How does a binder grip a surface where greasy and polar groups lie side by side? This site on a peptidylprolyl isomerase from Mycobacteriales sets leucines and phenylalanines beside an arginine on its strands, with loops rich in small and polar residues around them. The binder is a nanobody. Nothing here is measured: every structure and outcome is a computed prediction.

Target sequence: MLAAPAFLAVAALAASCSSGTAAQSAPGAAGITCSYPDSGSPARPVDRPGSLNVPGYGTVPATLRTSAGEIGLTLDRSSAPCAVHSFASLVRQKYFVHTPCHRLTVPPAPVSLLQCGDPTGTGAGGPGYAVQDEPPTGLVPADGDPGAVVYPRGTVALSNHGVPDSGGSQFFLVYQDSPLPPTFSVLGQVDAASLPVLDAIVEAGADSATSPGDGHPLTPVTLQAVVLPAG

Starting nanobody: EVQLVESGGGLVQAGGSLRLSCAASGFTFSDFDMGWYRQAPGKQRVVVASILPDGHTLYPDSVKGRFTISRDNAKNTVYLQMNSLKPEDTAVYYCAKSLAIDFGAGIHWGQGTQVTVSS

In silico complex, binder last:
């Protein structure tokens, strides 16, 4: 009769369960299906992104290499996964290379933004496909304007043409809190360290080609490249 | 000063047609998106058509196939052809000057023109 005391199993098995490198917050188990229907003619040749298994979580660092300096972005797939996926696809295809920032709004305009991402520079150009709307859900209502929410300083958002699901390649950077309709998909944020570069563009001013304080940057701003991390 | 003047509204029976016009001044018309919006009594102002500087047109599903926006850059004029009109199309129609992100804040509006569709 073997009377061995069972002391050896208790200490070793409890310690091996600590291979928890923290249970990683699982991204959404399934990817998102996005829609990118044909819309207009592309400003330059570009393929639409794949519609299936689009990541719905995680951040994507991007760098706008502009004629006015580098502007770092942190894009947030959980905010607008289809819009971020399209932006990243356009960047990888070099769609934005030598593309102007064609519009800047300064006081007395009621919004504070720099608009980029149209290779034609006209405000009409897009990638030949539309990006479905992914409106923000956490923005504060604008005081005195029931149709508007506040897009905070540093917001990066996808532009559109006022019709639902009319976004394309154009995007804007918010340099001061701005009341706008809750219809612009938020791609992410300008990195805090890069806000001075954006502020210097604003300080150079805008013409009033559109209306008072709404026009072209007085010092031309060109996207010389947009860079994503490899892979 | 930006000025937009709508005309061509009126009373029409269901199934009928109207053509709205908007005369624009005070900006380089050919550089901008132009749009038509409508506001029914007690409702929000909503887009019904957009036309880009290159002539590309966009419509919400509620009017697609029935409404056609066009522009004449030589006359600084934007048009809205409305066909197969329904009582739910009754509204004040506004012309708007826009760049792609002005929708709701900073859009310049005309005074509007009333369209009434009787059943």
């Amino acid at each position: 009769m073997l009377a061995a005391p069972a002391f050896l199993a208790v200490a070793a098995l409890a310690a091996s369960c600590s291979s928890g490198t923290a249970a990683q917050s699982a991204p959404g188990a399934a990817g998102i299906t996005c829609s990118y229907p044909d819309s207009g003619s592309p400003a330059r040749p570009v393929d639409r992104p794949g519609s299936l298994n689009v990541p719905g979580y995680g951040t994507v660092p991007a760098t706008l290499r502009t004629s006015a300096g580098e502007i770092g972005l942190t894009l947030d797939r959980s905010s607008a996964p289809c819009a971020v996926h399209s932006f990243a696809s356009l960047v990888r295809q070099k769609y934005f290379v030598h593309t102007p920032c064609h519009r800047l709004t300064v006081p007395p305009a009621p919004v504070s933004l720099l608009q980029c991402g149209d290779p034609t520079g006209t405000g009409a150009g897009g990638p030949g496909y539309a990006v479905q709307d992914e409106p923000p859900t956490g923005l504060v209502p604008a005081d005195g304007d029931p149709g508007a929410v506040v897009y905070p300083r540093g917001t990066v958002a996808l532009s559109n043409h006022g019709v639902p699901d009319s976004g394309g390649s154009q995007f804007f950077l918010v340099y001061q809190d701005s009341p706008l309709p809750p219809t612009f998909s938020v791609l992410g944020q300008v990195d805090a360290a890069s806000l001075p570069v954006l502020d210097a563009i604003v300080e150079a001013g805008a013409d009033s080609a559109t209306s008072p304080g709404d026009g072209h940057p007085l010092t031309p701003v060109t996207l010389q490249a947009v860079v994503l991390p490899a892979g | 000063e930006v000025q937009l003047v709508e005309s061509g509204g009126g009373l029409v029976q269901a199934g009928g047609s109207l053509r709205l016009s908007c005369a624009a001044s005070g900006f380089t018309f050919s550089d901008f998106d132009m749009g038509w919006y409508r506001q029914a009594p007690g409702k929000q102002r909503v887009v019904v058509a957009s036309i880009l500087p290159d002539g590309h047109t966009l419509y919400p599903d509620s009017v697609k196939g029935r409404f056609t926006i066009s522009r004449d850059n030589a006359k600084n004029t934007v048009y809205l052809q409305m066909n197969s009109l329904k009582p739910e199309d009754t509204a004040v129609y506004y012309c708007a000057k826009s760049l792609a992100i002005d929708f709701g804040a900073g859009i310049h509006w005309g005074q509007g023109t009333q369209v009434t569709v009787s059943s």

Numbering is sequential along each chain. At the start, the binder's CDR2 loop lies against target Gly40, Ala124, His161 and Val163, while CDR3 reaches the strands. Each variant is compared with its parent, the best design so far.

The first variant changes binder leucine 52 to asparagine and is predicted to be a large regression from the parent. This CDR2 leucine rests against target Ala124 and His161, whereas the variant has no reliable pose. Asparagine is similar in size but polar, so the loss of nonpolar surface is the likely cause.

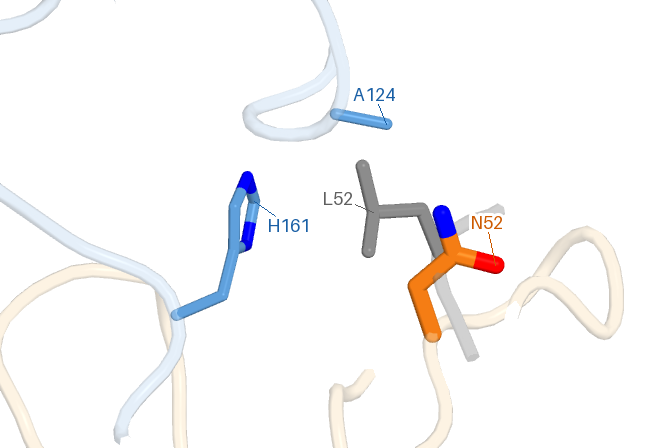
Leucine 52 to asparagine, with the old side chain gray, the new one orange, and target Ala124 and His161 blue. Each close-up shows one of several predicted models, with close polar atoms joined by dashes; a bond that most other predictions lack is treated as absent in the text.

With aspartate 54 to methionine, also in CDR2, predicted binding is impaired. Aspartate lies against target Ala124, but with methionine the binder cannot be placed confidently. A long, greasy side chain may suit this spot poorly. The parent stays.

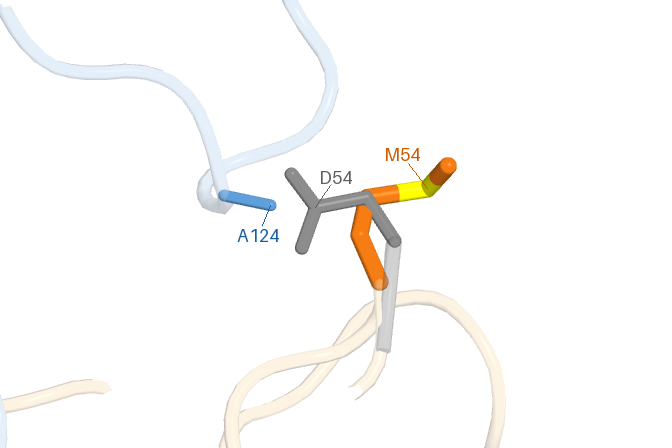
Aspartate 54 to methionine, beside target Ala124.

If CDR3 takes leucine 99 to aspartate and alanine 100 to tyrosine, the binder is expected to bind far worse. The parent's leucine touches target Arg103 and its alanine touches target His161. One edit adds charge and the other bulk, but no dependable pose emerges, and neither can be blamed alone.

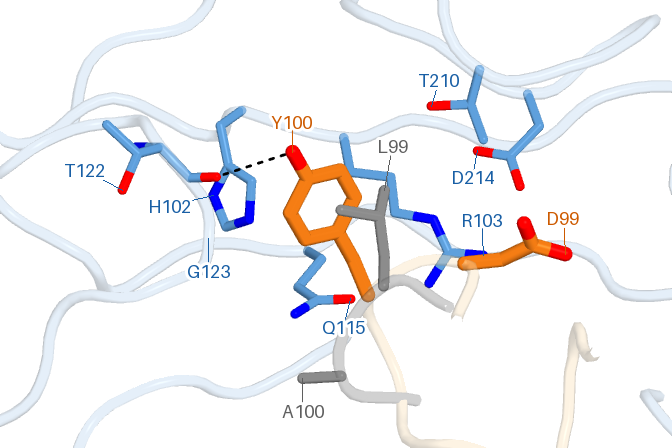
Leucine 99 to aspartate and alanine 100 to tyrosine, with target residues including Arg103, Thr210 and Asp214.

Changing aspartate 33 to threonine in CDR1 and glycine 104 to isoleucine in CDR3 leaves modelled binding about as it is. Position 33 gives up its hydrogen bond to target His161. The glycine only grazes target Pro181, and isoleucine does little more, also brushing Leu180. The pose shifts, parting binder Phe32 from target Thr210 and framework Val47 from target Gly162. These contacts do not explain the even result, and neither edit is kept.

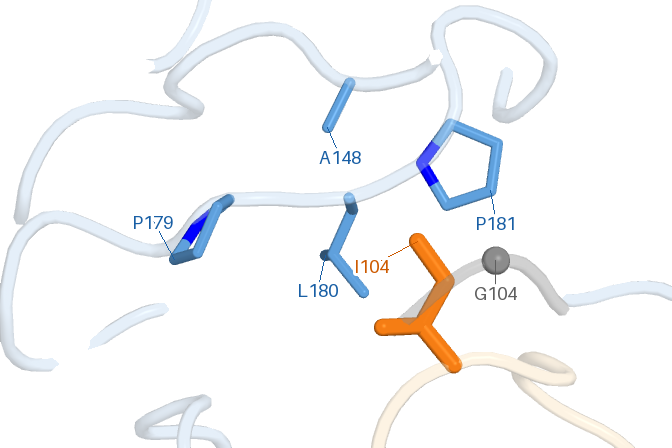
Glycine 104 to isoleucine, near target Leu180 and Pro181.

The computed effect of leucine 58 to lysine with isoleucine 101 to lysine is strongly unfavorable. In the parent, Leu58 of CDR2 covers target His161 and Val163, and Ile101 of CDR3 nestles among target Leu113, Gln115, Phe172 and Phe184. The variant's placement is uncertain. Burying a charge at either spot would mean stripping away its water, a plausible cost.

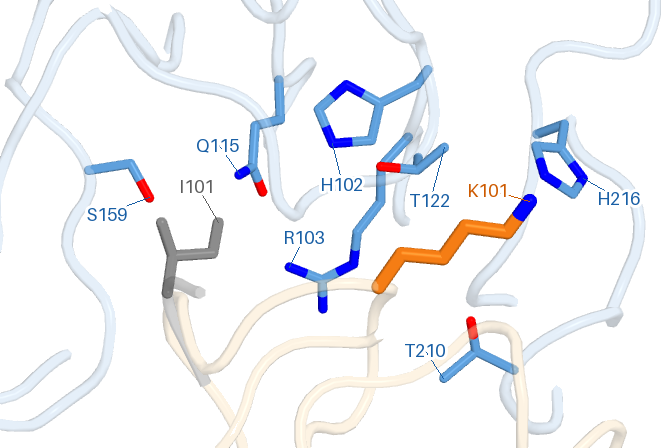
Isoleucine 101 to lysine, laid onto the parent's pose, near target Arg103, Gln115 and Ser159.

If we edit aspartate 33 to serine and lysine 97 to asparagine, the prediction is much looser binding. The parent's Asp33 hydrogen-bonds to target His161, its CDR3 Lys97 just brushes target Thr210, and the variant has no trustworthy pose. Since the earlier threonine variant tolerates losing that bond, Lys97 may help shape its own loop, though this pair cannot establish that.

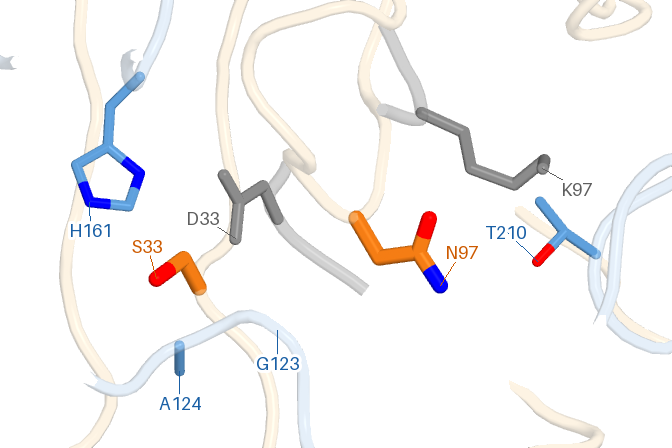
Aspartate 33 to serine and lysine 97 to asparagine, near target His161 and Thr210.

Aspartate 54 to asparagine is a predicted improvement on the parent. Both side chains lie against target Ala124. Elsewhere, binder Leu99 gains contact with target Thr210, and binder Val47 leaves target Gly162. Set beside the methionine result, this suggests that the position prefers a compact, polar group without a charge. This variant becomes the parent.

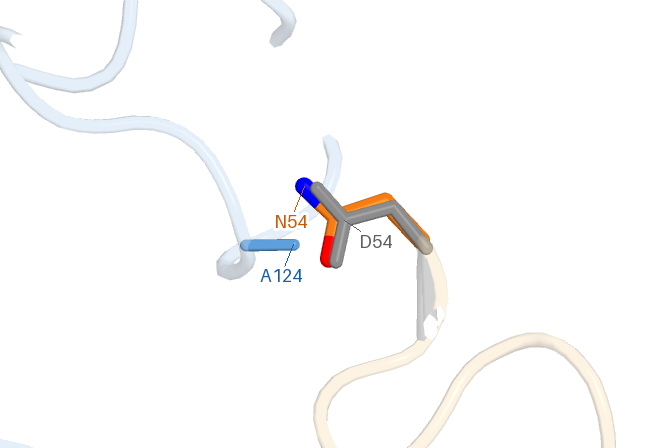
Aspartate 54 to asparagine, beside target Ala124.

Under proline 53 to histidine and histidine 56 to glutamine, both in CDR2, modelled binding is improved. His53 keeps proline's contact with target Ala124 and extends to Thr122. Gln56 retains the hydrogen bond to target Ser39 and the contact with Gly40, though it no longer packs against Ser39. Binder Asp33 loses its bond to target His161, and binder Leu99 leaves target Arg103. The wider reach at 53 may outweigh these losses, but the credit belongs to the pair, and both edits are carried forward.

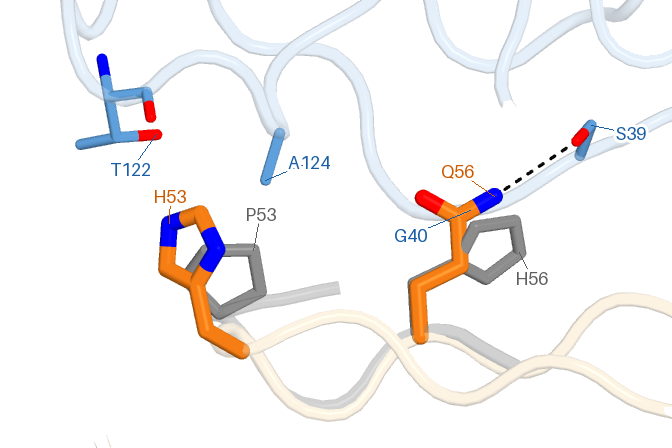
Proline 53 to histidine and histidine 56 to glutamine, with target Ser39, Gly40, Thr122 and Ala124.

If the edits are leucine 58 to threonine and alanine 100 to tyrosine, the binder is predicted to bind far worse. The parent's Leu58 spans target His161 and Val163, while its Ala100 now makes no consistent contact. Threonine may cover too little, or tyrosine may need too much room; with no reliable pose, either remains possible.

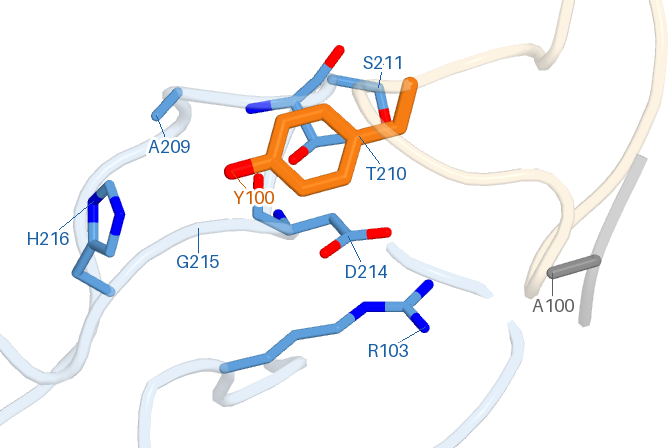
Alanine 100 to tyrosine, laid onto the parent's pose, near target Arg103, Thr210 and Asp214.

Editing leucine 52 to arginine and histidine 53 to asparagine greatly weakens predicted binding. These neighbors together cover target Thr122, Ala124 and His161 in the parent, and the variant finds no convincing position. A long, charged group at 52 is a likely culprit, given how polar asparagine fares there, but the edit at 53 may contribute.

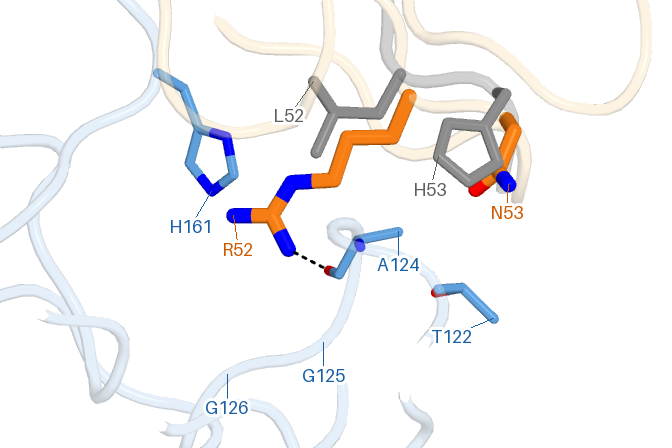
Leucine 52 to arginine and histidine 53 to asparagine, near target Thr122, Ala124 and His161.

For glutamine 56 to phenylalanine with leucine 58 to lysine, the computed effect is highly unfavorable. Phenylalanine's ring cannot replace glutamine as a hydrogen-bond partner for target Ser39, and lysine brings charge to where leucine meets target His161 and Val163. Either could matter, and the modelled complex is too uncertain to say.

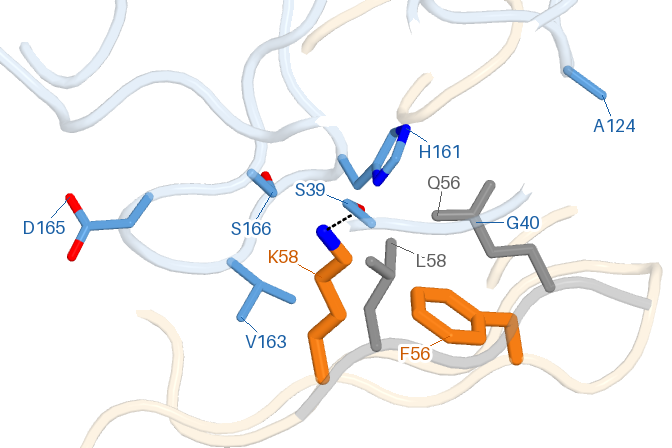
Glutamine 56 to phenylalanine and leucine 58 to lysine, near target Ser39, Gly40, His161 and Val163.

If we introduce aspartate 33 to phenylalanine and histidine 53 to tyrosine, we see far looser binding in the prediction. The parent's Asp33 has no lasting target contact, and its His53 lies on target Thr122 and Ala124. The larger rings may crowd the interface, although there is no dependable pose to confirm it.

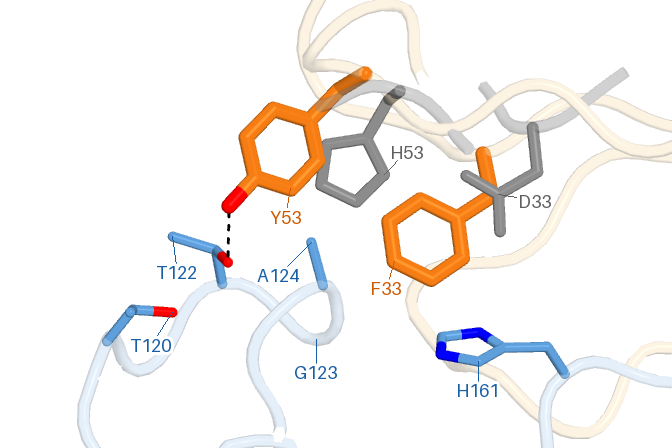
Aspartate 33 to phenylalanine and histidine 53 to tyrosine, near target Thr122, Ala124 and His161.

Histidine 53 to leucine with leucine 99 to arginine is a computed improvement on the parent. Leu53 holds the same target residues, Thr122 and Ala124, so a ring seems unnecessary. Whereas Leu99 only skims target His161 and Gly162, Arg99 lies against target Thr210 and hydrogen-bonds to it, as suits a long chain with a polar tip. The pose shifts: binder Phe32 regains target Thr210, binder Ile101 regains target Leu113, and binder Asn54 hydrogen-bonds to the backbone of target Ala124. The gain may come from this overall reseating, and both edits pass to the new parent.

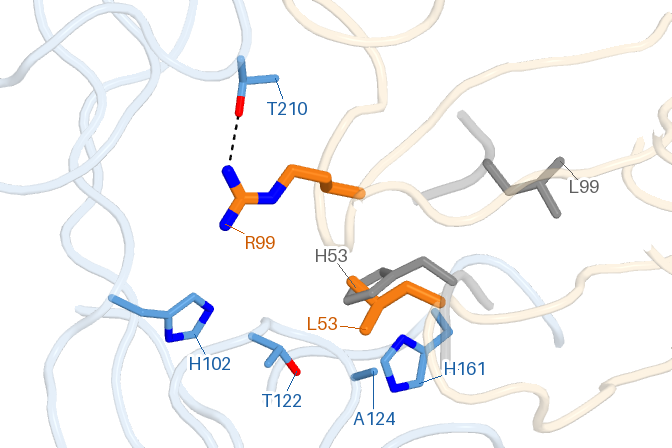
Histidine 53 to leucine and leucine 99 to arginine, near target Thr122, Ala124, His161 and Thr210.

With leucine 52 to phenylalanine and asparagine 54 to phenylalanine, predicted binding is severely impaired. The parent's Leu52 fits against target Ala124 and His161, and its Asn54 bonds to the Ala124 backbone. The variant cannot be placed with confidence. Both rings are hydrophobic, so excess bulk or the missing amide is the probable trouble.

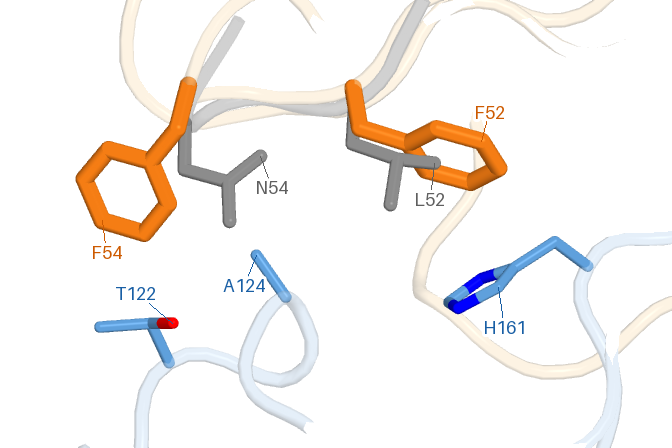
Leucine 52 to phenylalanine and asparagine 54 to phenylalanine, with target Thr122, Ala124 and His161.

If CDR3 takes aspartate 102 to tyrosine, the binder is expected to bind about equally well. Aspartate forms a salt bridge with target Arg103 but also sits near the negative charge of target Asp214. Tyrosine instead hydrogen-bonds to the backbone of target His161 and leans on Gly162. These contacts and the relief from repulsion may offset the lost salt bridge. The parent is retained.

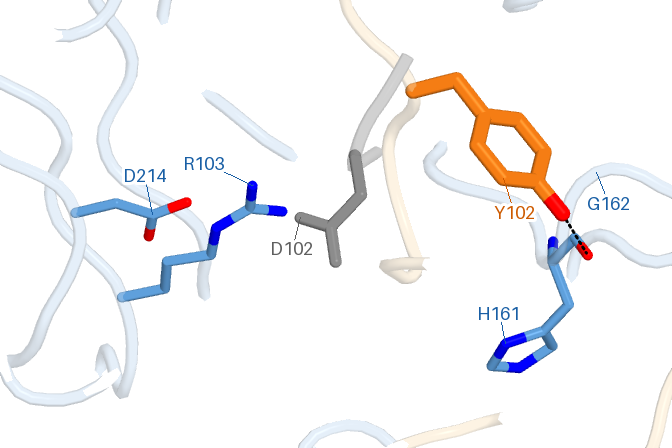
Aspartate 102 to tyrosine, with target Arg103, His161, Gly162 and Asp214.

The best design overall carries proline 53 to leucine, aspartate 54 to asparagine, histidine 56 to glutamine and leucine 99 to arginine. It is predicted to bind far better than the start, with a confidently modelled interface.

Its sequence: EVQLVESGGGLVQAGGSLRLSCAASGFTFSDFDMGWYRQAPGKQRVVVASILLNGQTLYPDSVKGRFTISRDNAKNTVYLQMNSLKPEDTAVYYCAKSRAIDFGAGIHWGQGTQVTVSS

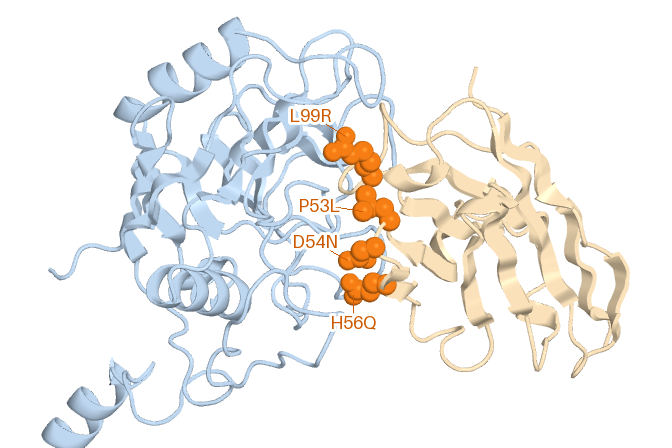
The whole final complex, with the target pale blue, the binder pale orange and side chains that differ from the start as orange spheres.

Against this target, the predictions favor moderately sized aliphatic side chains at the center of the interface. Binder Leu52 and Leu58 flank target His161, and binder Ile101 sits among target Leu113, Gln115, Ser159, Phe172, Leu180 and Phe184. Of these binder residues, only Leu52 is tested alone.

Around them, the predictions favor a small neutral amide at binder position 54, next to target Ala124. Paired edits also support a side chain at 53 that reaches target Thr122, a hydrogen-bond partner at 56 for target Ser39, and arginine at 99 for target Thr210. Binder position 102 accepts either aspartate or tyrosine, so its salt bridge appears replaceable.

The predictions argue against asparagine at binder position 52 and methionine at 54. With less certainty about which edit is responsible, they also argue against charge at 52, 58 or 101 and against large aromatic rings at 33, 100 or the CDR2 positions from 52 to 56 that were tried.